User: The target is 30S ribosomal protein S9 from Candidatus Tremblaya phenacola.

Target sequence: MDIWYYGTGRRKRSTARVFIRESVKNVMLVNGILLNTYFTNHKHIDMLHQLIHQLDTKRSFLLKATVKGGGKCGQIASIRLGLSRALVKISSSFKQPLAKQGFLTRDPREVERKKCGLHKARKQKQFSKR

Starting nanobody, numbered sequentially along the chain: EVQLVESGGGLVQPGGSLRLSCAASGRTFSILYMAWFRQAPGQEREFVAGISVDTGKTLYADSVRGRFTNSRDNSKNTLYLQMNSLRAEDTAVYYCAASVWATSTSNLGGIYYDYWGQGTLVTVSS

Co-folded model of the target and the binder:
């Protein structure tokens, strides 16, 4: 597979360009580094993996995202939108599940508030994340 | 797709030993990391031990280091957890998990695991 599928996403000040292709290895990179190195909040990490896992468990994917601007919450939302748009280009059958969850629109307020969970940052895992 | 099935749980007295097994089936060639987690009633699930399939490198939670041994039989696609010197606080449902994503190995407790087993209950009781 030599073809990359593109999607872009924007949330507040954050802009993401997401490239995905079928690959022999499952890898997610954000700004050139591994996803779990770039984001420390495991809910952000899990959300992107689960998005692909719910759609396709038979193929391996290489995901490269470039993100700039905003904070980590805005950046993850922009990546999610860009990834969802790119996935729809891979297979039209992915569109309905993604649309149903609101992952093809720019208004993720309900999901973003629940996923970001601000008041847990000081108690335990948010500082050490291991 | 990968399926994980744990076995080996049971009732054991403090100071005793137990060996858990996790048999993997399906697309096992795609598995890059495997781990044991446990969950006691009313508590969050916690990392116990993890292993990198390609290197055999293992990591342990501080609470089990020196008492538990994580190992894998690559020919059988089976992960084992040998639990020695068991204590009451080790009582929990133990879960096997597998990840198919390349990631940093410095924190195998904080990575995404795609597949989970049903769990096996370990009770340590006098």
């Amino acid at each position: 597979m030599d073809i990359w599928y593109y999607g872009t996403g924007r949330r507040k000040r954050s802009t993401a360009r997401v490239f995905i292709r079928e690959s022999v290895k499952n890898v997610m990179l954000v700004n050139g580094i591994l996803l779990n190195t770039y984001f420390t909040n495991h809910k952000h990490i899990d959300m992107l993996h689960q998005l692909i896992h719910q759609l396709d468990t038979k193929r391996s994917f290489l995901l490269k995202a470039t993100v700039k601007g905003g904070g980590k919450c805005g950046q993850i939302a922009s990546i999610r939108l860009g990834l969802s748009r790119a996935l729809v280009k891979i297979s039209s059958s992915f569109k309905q599940p993604l649309a149903k969850q609101g992952f093809l629109t720019r208004d993720p307020r309900e999901v973003e508030r629940k996923k970001c969970g601000l008041h847990k940052a000081r108690k335990q895992k948010q500082f050490s994340k291991r | 797709e990968v399926q994980l099935v744990e076995s080996g749980g049971g009732l054991v007295q403090p100071g005793g030993s137990l060996r858990l097994s996790c048999a993997a089936s399906g697309r096992t060639f795609s598995i890059l990391y495997m781990a044991w987690f446990r969950q006691a009633p009313g508590q969050e699930r916690e990392f116990v031990a993890g292993i990198s399939v390609d290197t055999g490198k293992t990591l342990y939670a501080d609470s089990v280091r020196g008492r538990f041994t994580n190992s894998r039989d690559n020919s059988k696609n089976t992960l084992y957890l040998q639990m020695n010197s068991l204590r009451a606080e080790d009582t929990a449902v133990y879960y096997c998990a597998a990840s198919v994503w390349a990631t940093s190995t410095s924190n195998l407790g904080g990575i995404y695991y795609d597949y989970w087993g049903q769990g096996t209950l370990v009770t340590v009781s006098s």

Model: All structures and effects here come from computational prediction, and none has been confirmed by experiment.

User: How would you describe the predicted impact of Y112K, in the binder's CDR3, on binding?

Model: Strongly negative. Y112 rests against D46, H49 and Q50 on a target helix, and with lysine the model finds no reliable placement for the binder. A positive charge near D46 might look attractive, but a flexible chain probably cannot reproduce tyrosine's fit. The starting design remains the baseline.

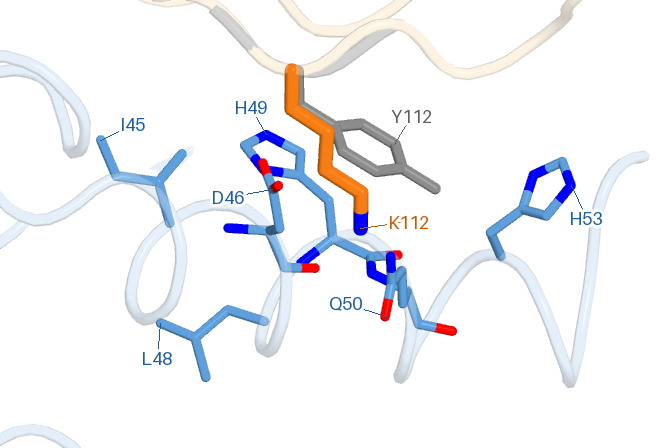
Y112K laid onto the baseline pose, with the old side chain gray, the new one orange and target residues, including D46, H49 and Q50, blue. Each close-up shows one of several predicted models, with close polar atoms joined by dashes; the text counts only contacts that most of the models share.

User: Tell me plainly whether I111Y is expected to help or harm binding.

Model: The prediction is that it harms, badly. I111, also in CDR3, only grazes target N36, and the mutant's binding mode is uncertain. So light a contact does little to explain the loss, though isoleucine may help shape the loop.

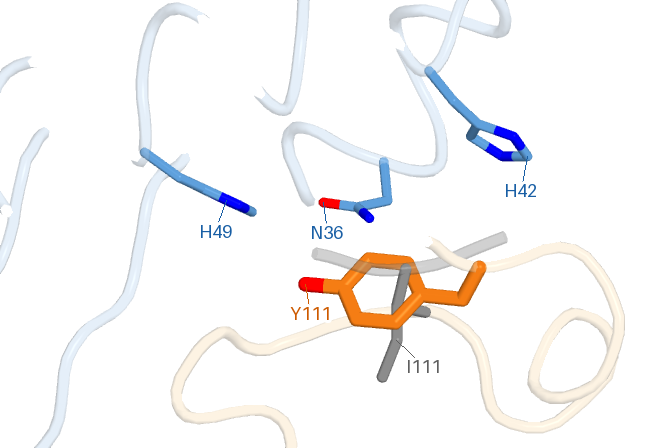
I111Y with target N36, H42 and H49.

User: Is the S104I mutant modelled as a better binder than the baseline?

Model: No, as a poorer one. S104 in CDR3 lightly brushes target L34, N36 and T37, and isoleucine leaves the docking unresolved. A larger, wholly nonpolar side chain may sit poorly beside the polar N36 and T37.

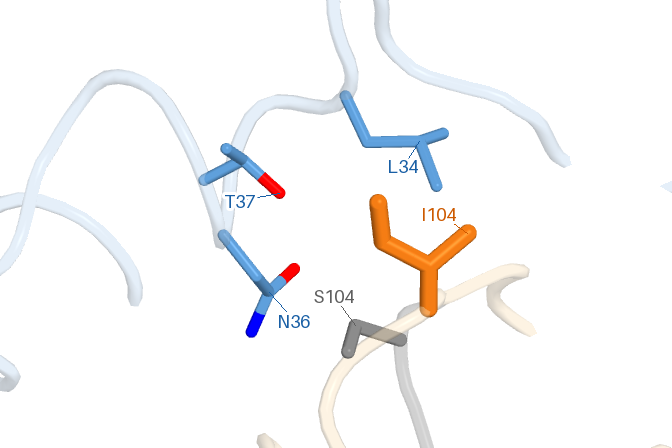
S104I with target L34, N36 and T37.

User: I only have budget for mutants expected to improve binding. Does Y112R qualify?

Model: It doesn't; predicted binding drops sharply. Tyrosine's contacts with target D46, H49 and Q50 give way to no dependable arrangement. Arginine offers a flat, charged end group, but like lysine it appears unable to stand in for this ring.

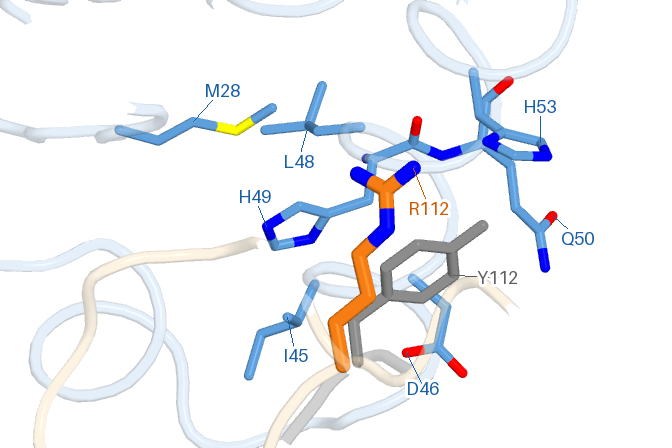
Y112R laid onto the baseline pose, near target D46, H49 and Q50.

User: Is D114E likely to make the binder stickier toward the target?

Model: No, it is predicted to be far less sticky. D114, late in CDR3, makes only glancing contact with target H53, and the mutant cannot be placed with confidence. Glutamate keeps the charge and adds just one carbon, so the contacts leave this large effect unexplained.

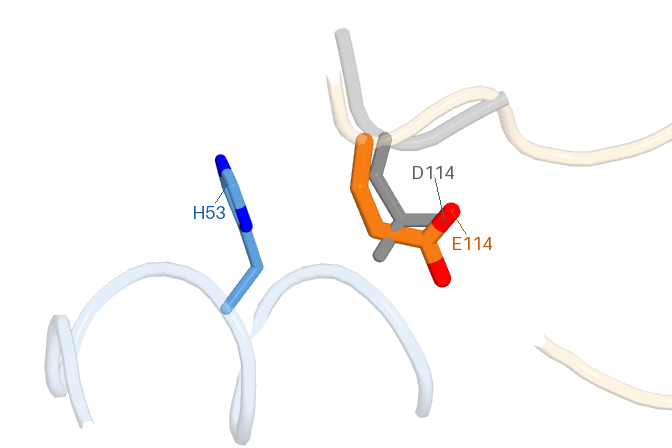
D114E with target H53.

User: What impact is N107Q expected to have on binding?

Model: A negative one, most likely. N107 in CDR3 has no consistent contact with the target, yet lengthening it to glutamine makes the modelled complex uncertain. The cause may lie in the loop's own conformation.

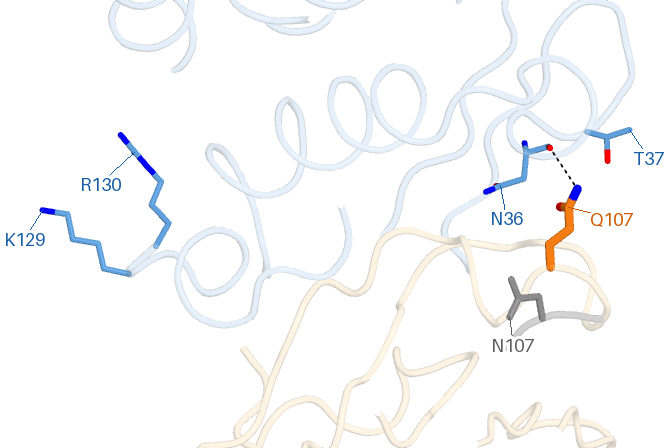
N107Q with target N36, T37, K129 and R130.

User: Plainly, does N107A help or harm in the predictions?

Model: It harms, and heavily. Again there is no steady target contact to lose, and again no trustworthy docking emerges. Since both a longer and a shorter side chain do worse, asparagine itself may help hold CDR3 in shape.

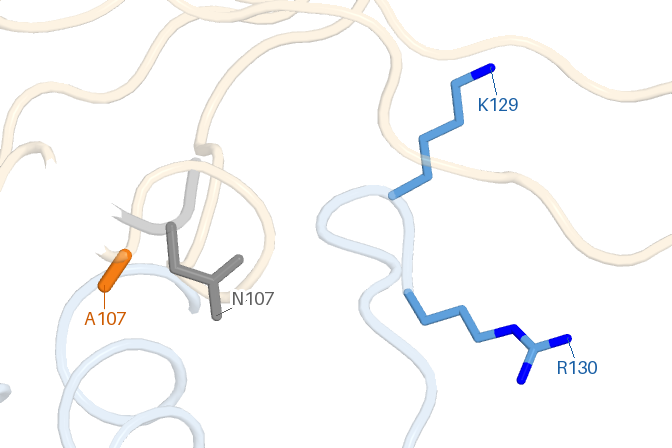
N107A with target K129 and R130.

User: Does T103A give a better predicted binder than the baseline?

Model: Yes, a much better one. T103 in CDR3 hydrogen-bonds to target N36. Alanine gives up that bond and only skims L34 and N36, while the binder shifts its position. The smaller side chain may let the loop settle into a fit worth more than the lost bond. T103A is carried forward as the new baseline.

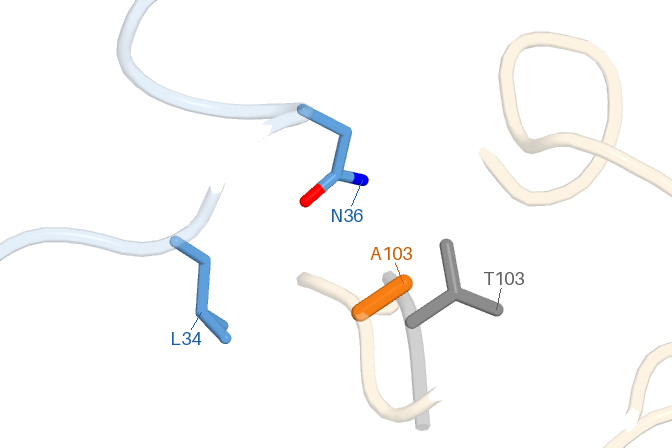
T103A with target L34 and N36.

User: Does V100T earn a place in my budget on predicted binding?

Model: It does; modelled binding goes up. V100 in CDR3 hydrogen-bonds to target N26 through its backbone. Threonine keeps that bond and adds one from its side chain. It has nearly valine's shape, so it plausibly gains a polar partner without disturbing the loop. The baseline now carries V100T+T103A.

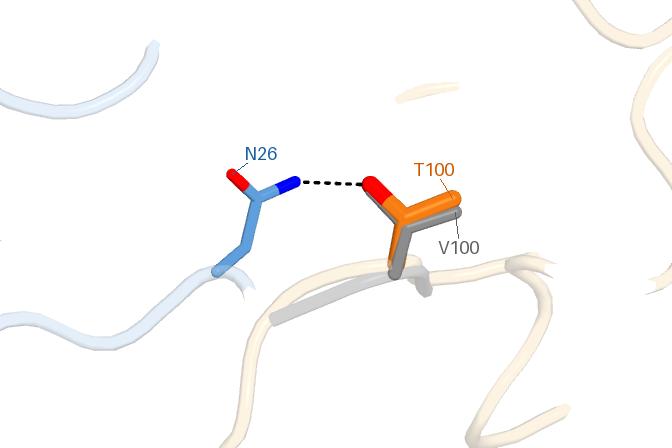
V100T with target N26.

User: Is W101Q likely to make the binder stickier?

Model: No, far less sticky, by the prediction. W101 in CDR3 nestles against target N26, V27, M28, H49 and I52, bridging a strand and a helix. With glutamine, no convincing complex forms in the model. A smaller, polar side chain probably cannot cover this partly hydrophobic patch as tryptophan's two rings do.

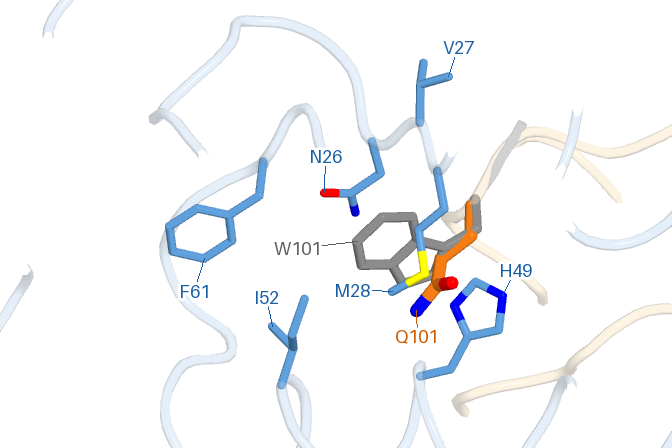
W101Q laid onto the baseline pose, near target N26, V27, M28, H49 and I52.

User: How would you describe the computed effect of Y112P on binding?

Model: Very negative. The binder shifts, and proline lies against target I45 and H49, giving up tyrosine's contacts with D46 and Q50. Its short ring and constrained backbone seem a poor replacement for tyrosine's reach across the helix.

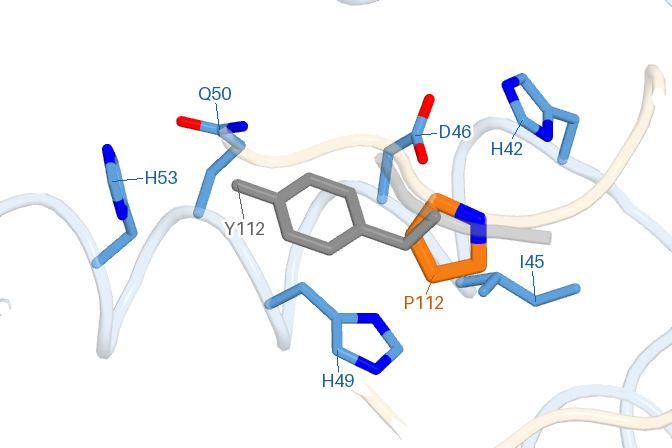
Y112P with target I45, D46, H49 and Q50.

User: Tell me whether Y112F should help or harm predicted binding.

Model: It is predicted to harm it greatly. Phenylalanine lacks only the hydroxyl of the tyrosine lying on target D46, H49 and Q50, yet the binder's placement becomes unreliable. The hydroxyl may suit these polar neighbours, but no hydrogen bond from it is identified, so the contacts do not fully explain the loss.

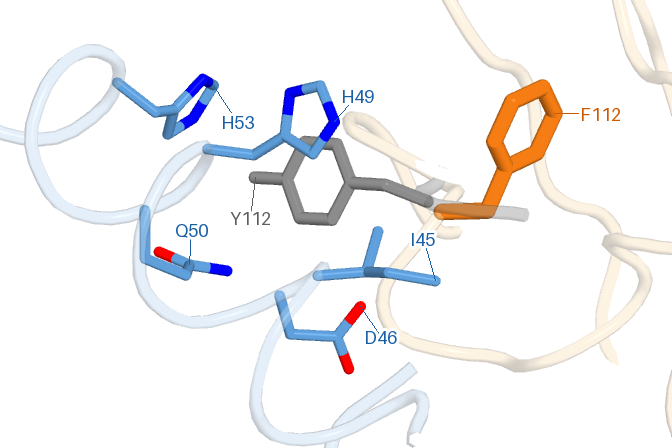
Y112F laid onto the baseline pose, near target D46, H49 and Q50.

User: Is the I111N mutant expected to bind better than the baseline?

Model: No, much more poorly in the model. In this baseline, I111 just brushes target N36 and R130, and asparagine yields no well-defined complex. With both a large aromatic and a small polar replacement faring badly, isoleucine's particular shape may support the loop.

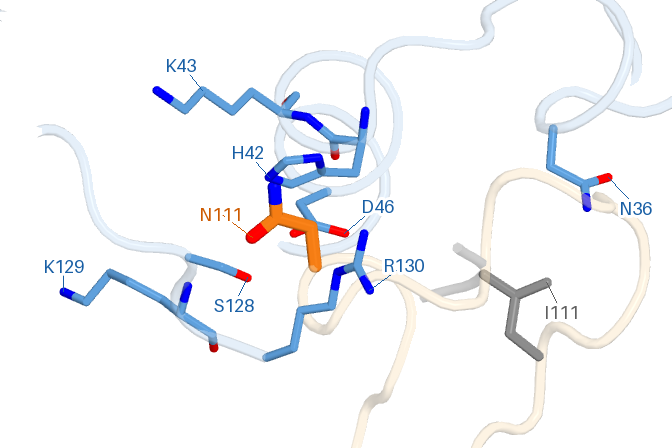
I111N laid onto the baseline pose, near target N36 and R130.

User: With my budget limited to predicted improvements, does S104T qualify?

Model: It doesn't; predicted binding is essentially flat. In this baseline, S104 hydrogen-bonds to target N36 through its backbone. Threonine preserves that bond and adds a side-chain bond to N36, with no clear benefit. A small polar residue seems acceptable where isoleucine did worse, although that comparison used the starting design. The baseline keeps serine.

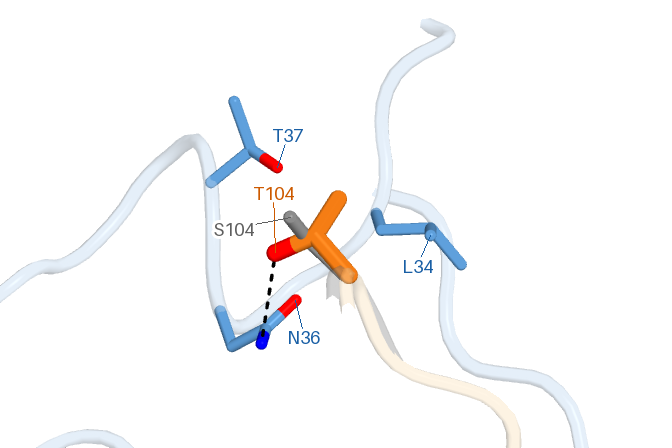
S104T with target L34, N36 and T37.

User: Would you expect Y112L to make the binder stickier?

Model: No, predicted stickiness falls steeply. Tyrosine's fit against target D46, H49 and Q50 is lost, with no credible alternative in its place. Leucine offers hydrophobic bulk, but has neither the flat ring nor the polar tip that this surface appears to prefer.

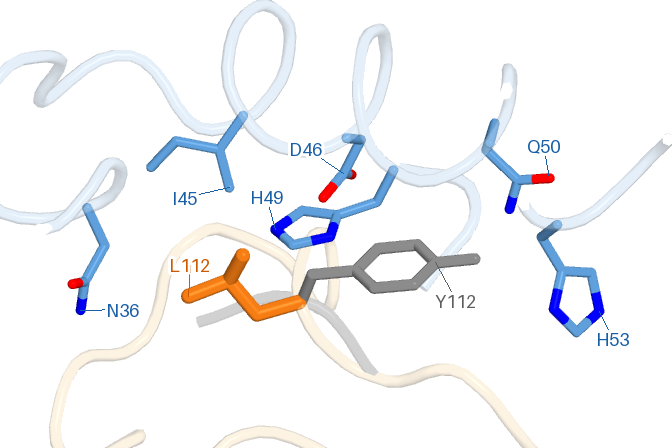
Y112L laid onto the baseline pose, near target D46, H49 and Q50.

User: What is the likely impact of Y112W on binding?

Model: Strongly negative, according to the model. Where tyrosine lies along target D46, H49 and Q50, tryptophan presses against I45, H49 and I52 and hydrogen-bonds to D46, and the binder moves. Binder L32 gains contact with target K25, binder D54 forms a salt bridge with K25, and binder N107 hydrogen-bonds to the backbone of target T40.

However, binder W101 loses target H49, and binder Y115 loses target H53. The larger ring seems to force a rearrangement that costs more than the new contacts return.

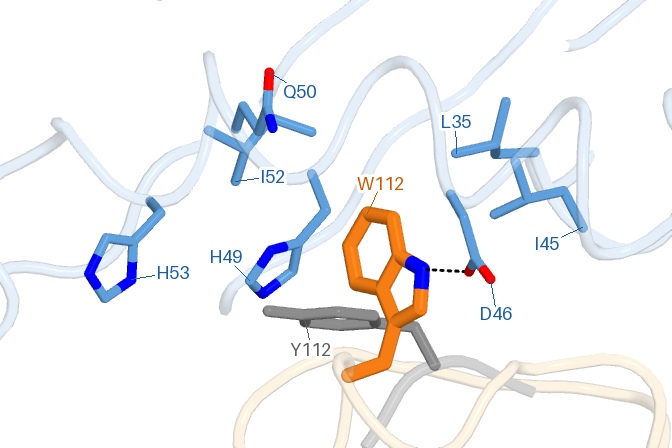
Y112W with target I45, D46, H49, Q50 and I52.

User: Which design comes out best overall?

Model: V100T+T103A, which is predicted to bind far better than the starting design, with moderate confidence in its modelled interface.

Final sequence: EVQLVESGGGLVQPGGSLRLSCAASGRTFSILYMAWFRQAPGQEREFVAGISVDTGKTLYADSVRGRFTNSRDNSKNTLYLQMNSLRAEDTAVYYCAASTWAASTSNLGGIYYDYWGQGTLVTVSS

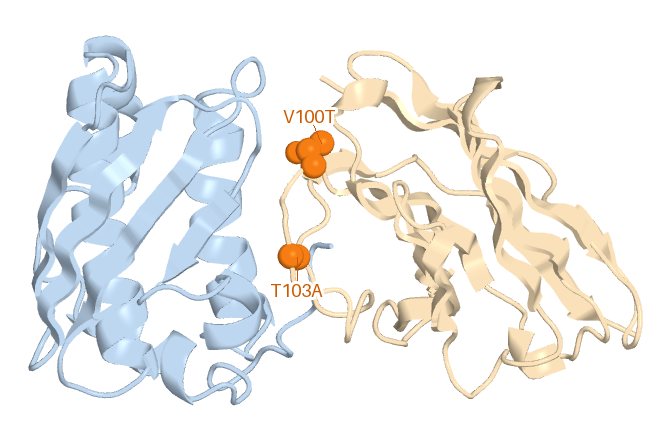
The whole final complex, with the target pale blue, the binder pale orange and the side chains of V100T and T103A as orange spheres.

User: What does this target want from a binder?

Model: The predictions favor an interface carried mainly by CDR3, with two aromatic anchors. Binder W101 supplies a broad ring over target N26, V27, M28, H49 and I52. Binder Y112 covers target D46, H49 and Q50, and appears to need tyrosine specifically, since charged, aliphatic and other aromatic replacements all do far worse.

Around these, the predictions favor threonine at binder position 100 to hydrogen-bond with target N26, alanine at 103 beside target L34 and N36, and serine or threonine at 104, whose backbone bonds to N36. Binder A102 adds a backbone bond to target N26, and binder Y115 leans on target H53. Binder G109 and the framework residues R45 and W116 engage target R130, while binder E1 meets target K58. These supporting positions are not varied, so their preferences remain unknown.

The predictions argue against replacing either anchor, placing a bulky nonpolar residue at binder position 104, or assuming that binder N107, I111 and D114 are free to change because they scarcely meet the target. They also caution against judging by hydrogen bonds alone: one added bond accompanies a gain, another makes little difference, and the largest predicted improvement comes with the loss of one.